The target is a bacterial protein containing a response regulatory domain. Its site combines a largely hydrophobic helix face with neighboring loops rich in aspartate, proline and methionine.

Target sequence: MNELRRILHVEDDPSIQAVTKVALEVVGGYEVLCCSSGPEALEQARAFAPDFILLDVMMPGMDGPETLARLRECLDLAEIPVAFMTAKVQPNEVEYLRGLGAREVIIKPFDPMLLASQVNSIWQAGRG

The starting design, a 64-residue minibinder with two helices: PPKPRPGMTPEEIEAEQREYTRRRIRKDLAPFAERALAKSQRTFPGNTELNARFARIVADLRAQ

Structure prediction before any mutation:
Amino acid sequence: MNELRRILHVEDDPSIQAVTKVALEVVGGYEVLCCSSGPEALEQARAFAPDFILLDVMMPGMDGPETLARLRECLDLAEIPVAFMTAKVQPNEVEYLRGLGAREVIIKPFDPMLLASQVNSIWQAGRG
Amino acid sequence: PPKPRPGMTPEEIEAEQREYTRRRIRKDLAPFAERALAKSQRTFPGNTELNARFARIVADLRAQ
């Protein structure tokens, strides 16, 4: 796959999920699958075959870091770029999240008109 | 942010902190969503479905 087309978004808050979906689908032209939990993402990701994963850090039960670790255990999902989404802005938390293997960290709240270009930039940076 | 109260389990504390954070994010996201709606109406005035989707999202965020 040589273009960014399918984005998997993992977010348990339905309002934030809806904003993100419109921002990526309508502004960005991407195909978006929203999952409300880490386990749902793990169950759905292989069939959806995402090019990029947006992953909320704070979720009940399986959080973002655990979800990423589980994704990396699946051979066919291990190389898909991931960006975390977090409300925590402390530099040590951002460094920790990058150290887990995420390509980037996106701070919430985000601008719905800019999110698609931000995701594209993160995806492009790793290609090259 | 809410402070832990005596007798709360760690799970209860985390759930309250998570809900507080979600409400703050939704509140702070609303003005960004409002600007996105205004830009969509200016850029795509004939795309009533797009504008209706944005308007519903703005309304939902304001109800928080």

All structures and outcomes here are computed, with no affinity measurement behind them. Mutations are always in the binder, and each variant is made from the best design so far and compared with it.

How does p.Arg26Tyr + p.Asp28Phe + p.Asp60Gln, spanning both helices, fare?

Prediction: It scores far below the start, and no reliable complex emerges. Binder Arg26 had formed a salt bridge with target Asp13, Asp28 lay against target Pro109, and Asp60 hydrogen-bonded to target Ser15. The three effects cannot be separated.

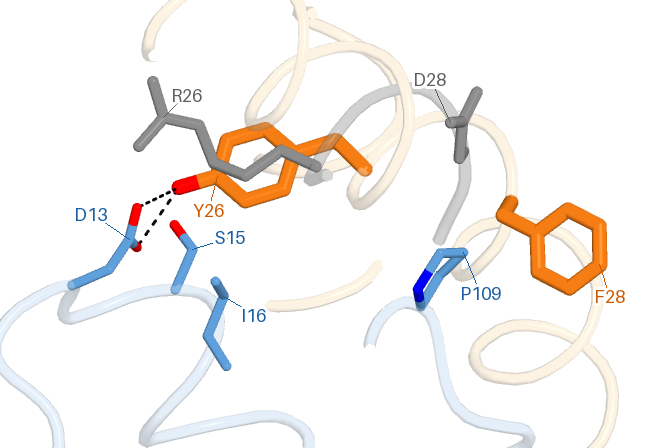
Mutations p.Arg26Tyr + p.Asp28Phe near target Asp13, Ser15 and Pro109, with old side chains gray, new ones orange and target residues blue. Throughout, dashed lines are the polar contacts of just the one model drawn; some don't hold up in repeat predictions, and the text doesn't count them.

What does p.Arg22His do in the first helix?

Prediction: The calculation strongly favors it, and it is carried forward. Arginine made salt bridges with target Asp12 and Asp13; histidine hydrogen-bonds to the former and rests against the latter. A compact polar ring may fit this acidic loop better than a long, flexible cation.

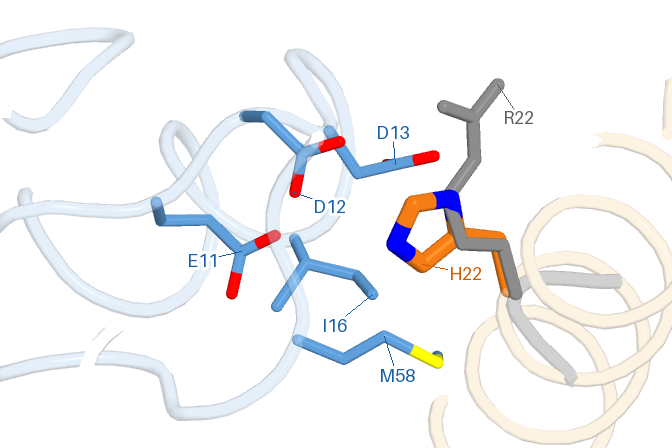
Mutation p.Arg22His beside target Asp12 and Asp13.

One turn along, what follows from p.Arg26Met?

Prediction: It is heavily disfavored, with no dependable placement of the binder. Arginine paired with target Asp13 while touching target Ser15 and Ile16. Methionine offers a long chain without the charge, which suggests that the salt bridge matters here.

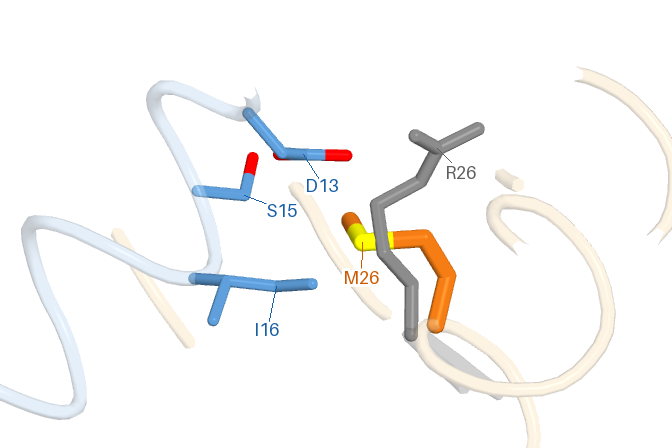
Mutation p.Arg26Met with target Asp13, Ser15 and Ile16.

How does p.Ala33Leu, also in the first helix, compare?

Prediction: It scores below the best design so far. Alanine only grazed target Pro112, whereas leucine packs against target Val19 and Pro112. Other contacts form too, but binder Lys39 loses target Met113 and binder Leu61 loses target Val19. The added bulk may shift how the helices sit.

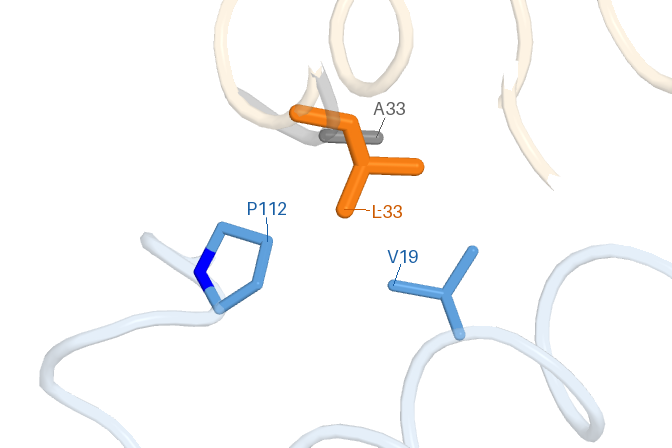
Mutation p.Ala33Leu near target Val19 and Pro112.

What happens with p.Thr21Trp + p.Phe32Leu + p.Leu61Ser, across both helices?

Prediction: The variant is strongly disfavored, and its position on the target becomes uncertain. Binder Thr21 had touched target Met58, Phe32 target Asp111 and Pro112, and Leu61 target Val19. Crowding by tryptophan or reduced packing by either smaller residue could be responsible.

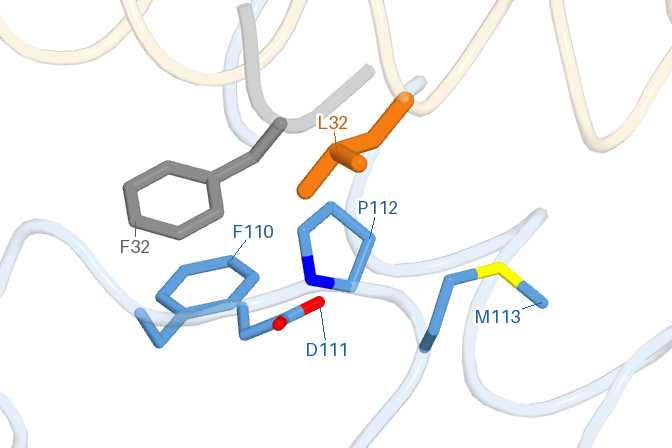
Mutation p.Phe32Leu beside target Asp111 and Pro112.

What is the effect of p.Leu29Ala in the first helix?

Prediction: It scores far lower and yields no trustworthy complex. Leucine reached target Ile16, Pro109 and Phe110, linking the helix and a loop of the site. Alanine is probably too short to fill that hydrophobic space.

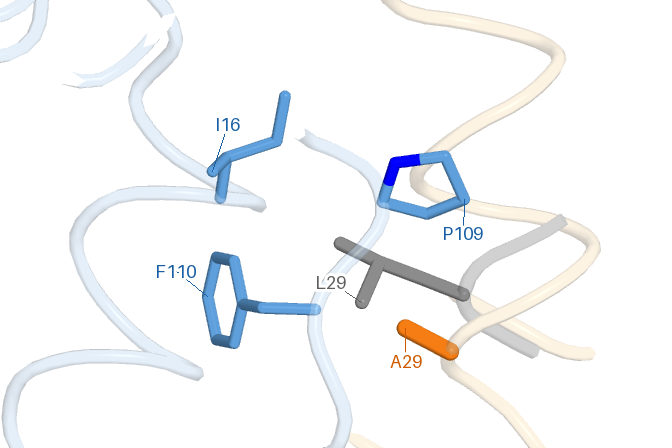
Mutation p.Leu29Ala with target Ile16, Pro109 and Phe110.

Later in that helix, how does p.Phe32Arg + p.Ala36Leu + p.Lys39Met fare?

Prediction: It scores far above the best design so far, and all three mutations are kept. Binder Arg32 retains phenylalanine's contact with target Pro112 and adds a hydrogen bond to the backbone of target Phe110. Where alanine met only target Met113, Leu36 also reaches target Ala23, Val27 and Pro112. Binder Met39, like lysine before it, lies on target Met113. Fuller hydrophobic coverage plausibly outweighs a lost salt bridge between binder Arg35 and target Asp111, though no single mutation can be credited.

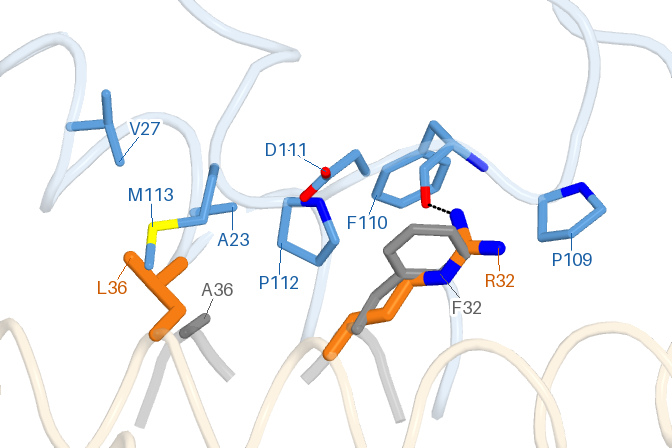
Mutations p.Phe32Arg + p.Ala36Leu with target Ala23, Val27, Phe110, Pro112 and Met113.

What about p.Arg18Lys + p.Phe44Leu + p.Phe54Glu, in the first helix, connecting loop and second helix?

Prediction: The calculation strongly disfavors it and cannot place the binder reliably. Binder Arg18 had lain on target Met58 and Pro60, Phe44 brushed target Val26, and Phe54 covered target Val22 and Val26. A charged glutamate facing those valines is a plausible cost, but it is not tested alone.

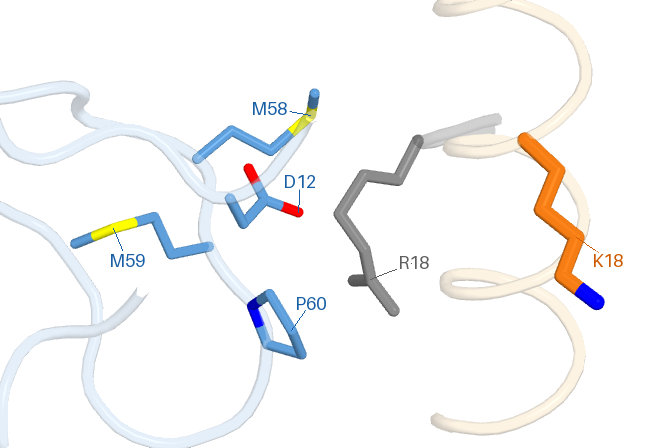
Mutation p.Arg18Lys, laid onto the earlier design's pose, near target Met58 and Pro60.

How does p.Ile25Val + p.Leu29Ser + p.Arg32Asn, along the first helix, compare?

Prediction: It scores far lower, without a well-defined complex. Binder Ile25 had contacted target Ile16, Lys108 and Pro109, while binder Leu29 and Arg32 both engaged target Phe110 and Pro112. All three side chains shrink, probably hollowing out the interface, consistent with p.Leu29Ala.

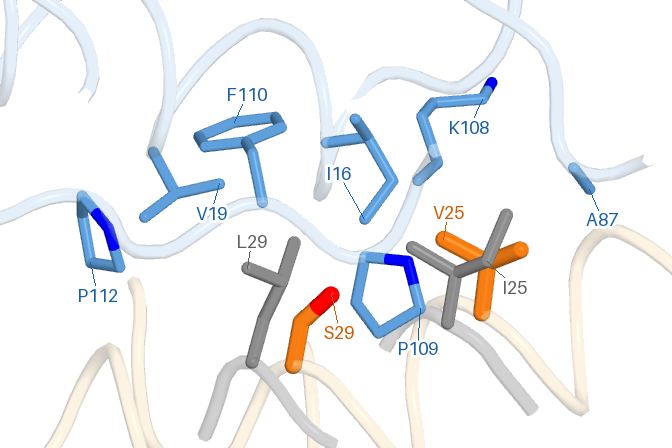
Mutations p.Ile25Val + p.Leu29Ser near target Ile16, Lys108, Pro109 and Phe110.

What comes of p.Arg26Phe + p.Phe44Trp + p.Arg53Leu, in both helices and the loop between?

Prediction: It is heavily disfavored, and the modelled arrangement is unreliable. Binder Arg26 and Arg53 had formed salt bridges with target Asp13 and Glu25, respectively, which hydrophobic replacements cannot make. Binder Phe44 had minimal contact. Given p.Arg26Met, losing Arg26 might suffice.

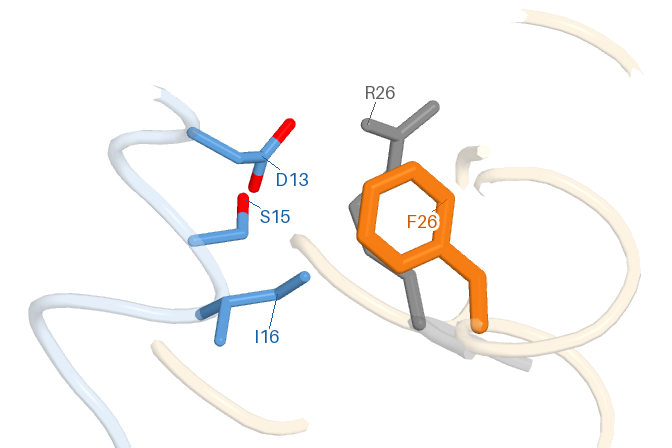
Mutation p.Arg26Phe beside target Asp13, Ser15 and Ile16.

In the second helix, what does p.Phe54Ile do?

Prediction: It is favored and joins the best design so far. Isoleucine keeps target Val22 but gives up target Val26. Binder Arg53 gains target Val22 and binder Leu61 gains target Ser15, while binder Leu29 and Leu36 lose target Pro112 and Val27, respectively. A smaller hydrophobic residue may let the second helix settle better.

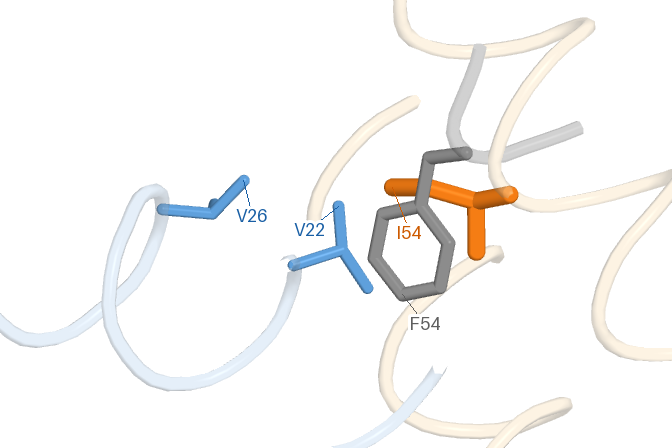
Mutation p.Phe54Ile with target Val22 and Val26.

At the C-terminus, how does p.Gln64Asn fare?

Prediction: It scores about the same and is not kept. Either amide only skims target Ser15, so length seems unimportant here. Binder Leu29 regains target Pro112 without evident benefit.

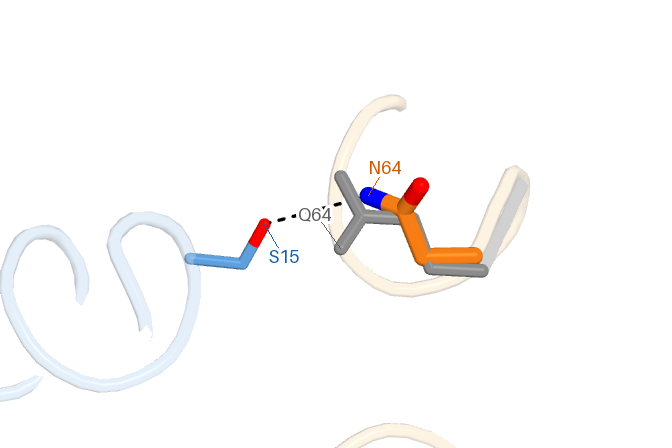
Mutation p.Gln64Asn near target Ser15.

At the N-terminus, what follows from p.Pro1Gly?

Prediction: The calculation is essentially indifferent, and proline stays. Neither residue makes lasting contact with the target, which probably explains why added flexibility matters little.

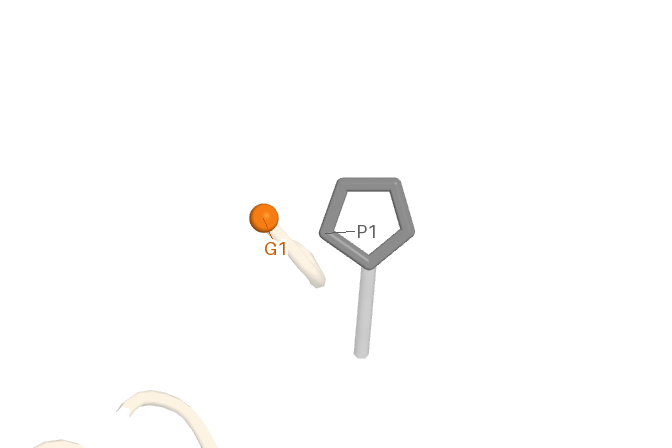
Mutation p.Pro1Gly, with no target residue close enough to draw.

What is the effect of p.Arg18Leu, early in the first helix?

Prediction: It comes out roughly level, and arginine stays. Leucine preserves packing with target Met58 and Pro60 but not Met59, and binder Thr21 loses target Met58. This nonpolar patch apparently has no need of arginine's charge.

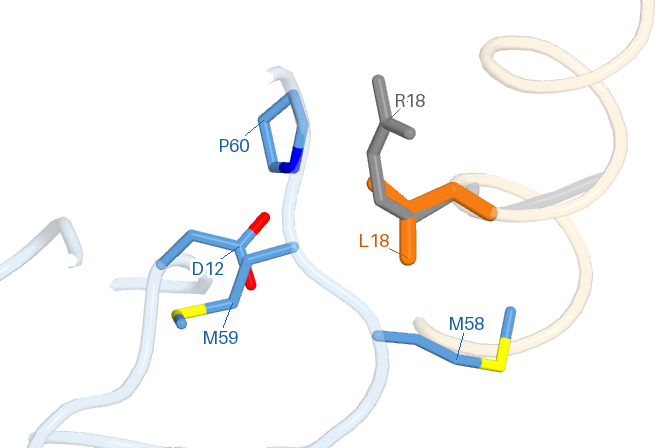
Mutation p.Arg18Leu beside target Met58, Met59 and Pro60.

How does p.Arg53Val in the second helix compare?

Prediction: It is disfavored by the calculation. Arginine lay against target Val22 and formed a salt bridge with target Glu25, whereas valine holds no consistent contact. It seems to lack both the reach and the charge for this spot.

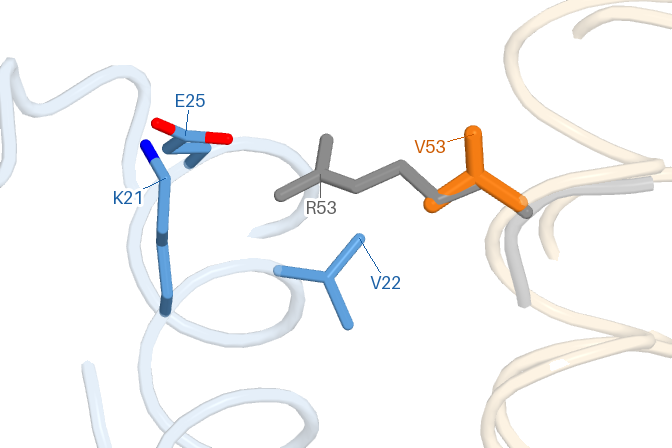
Mutation p.Arg53Val with target Lys21, Val22 and Glu25.

Outside the helices, what does p.Pro1Gly + p.Asn47Asp + p.Gln64Asn do?

Prediction: It about matches the best design so far and is not adopted. Binder positions 1 and 47 have no stable target contact before or after, and position 64 loses only a glancing touch with target Ser15.

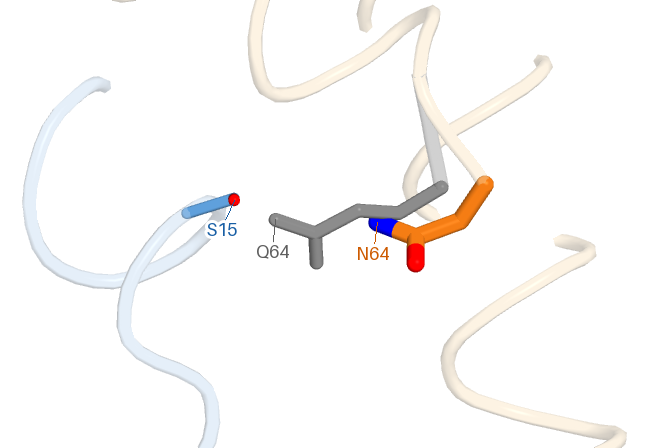
Mutation p.Gln64Asn beside target Ser15.

Near the end of the second helix, what happens with p.Leu61Gln?

Prediction: It scores far below the best design so far. Leucine contacted target Ser15 and Val19; glutamine keeps only the valine. Binder Leu36 gains target Val22, but binder Arg53 loses it and binder Arg26 loses target Ile16. A polar amide against a hydrophobic surface may unsettle packing in both helices.

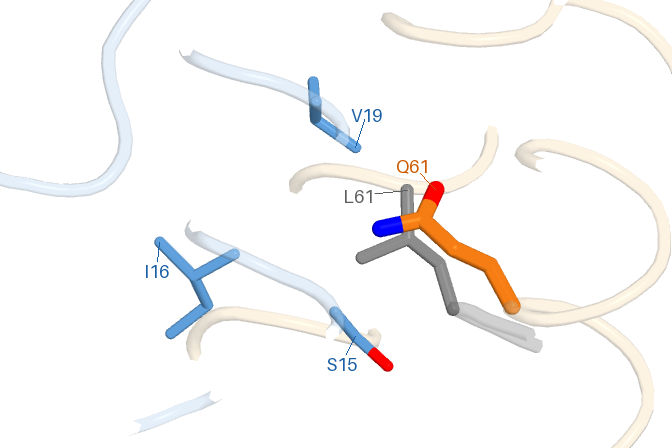
Mutation p.Leu61Gln with target Ser15, Ile16 and Val19.

Back in the first helix, how does p.Arg32Met fare?

Prediction: It scores about the same, so arginine remains. Hydrogen bonds to the backbone of target Pro109 and Phe110 disappear, and methionine rests on target Asp111 and Pro112. Binder Leu29 gains target Pro112 as binder Leu36 loses it. Packing can apparently stand in for those hydrogen bonds.

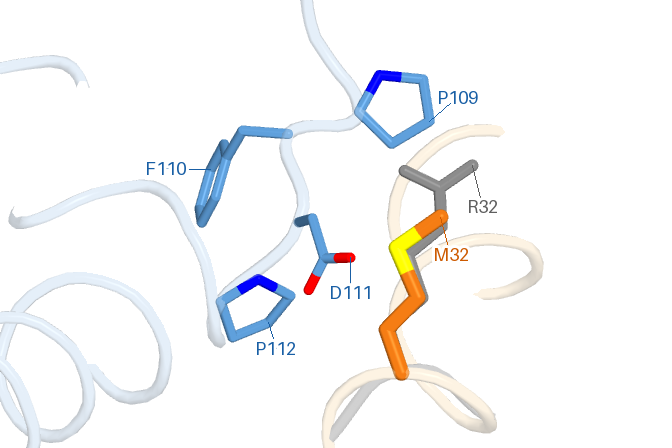
Mutation p.Arg32Met near target Pro109, Phe110, Asp111 and Pro112.

The best design overall carries p.Arg22His + p.Phe32Arg + p.Ala36Leu + p.Lys39Met + p.Phe54Ile. It scores far above the start, and its interface is predicted with confidence.

Final sequence: PPKPRPGMTPEEIEAEQREYTHRRIRKDLAPRAERLLAMSQRTFPGNTELNARIARIVADLRAQ

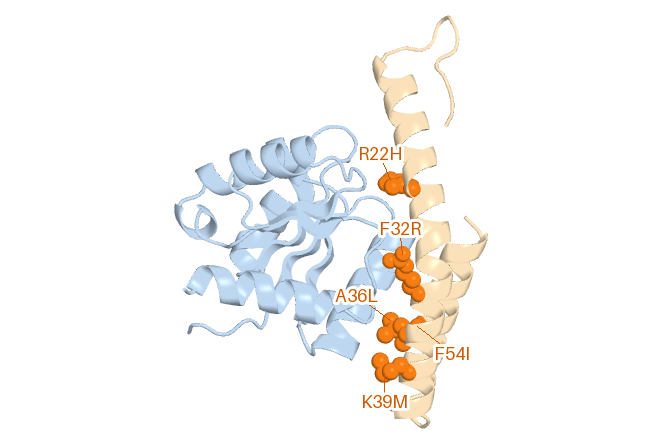
The final complex, with the target pale blue, the binder pale orange and side chains that differ from the start as orange spheres.

Against this target, the predictions favor a hydrophobic center flanked by polar partners. Binder Leu29, against target Ile16, Pro109 and Phe110, and binder Leu61, against target Val19, have the clearest support in that center. At binder position 54, isoleucine is preferred to phenylalanine over target Val22. Binder Ile25, Leu36, Met39 and Ile57 extend the modelled packing, although none is tested alone.

Around it, the calculation favors binder His22 by target Asp12, and binder Arg26 and Arg53 paired with target Asp13 and Glu25. Binder position 18 accepts arginine or leucine, position 32 accepts arginine or methionine, and the changes tried at the termini matter little. The predictions argue against removing the binder's charge at 26 or 53, shrinking Leu29, making Leu61 polar, or enlarging Ala33 to leucine.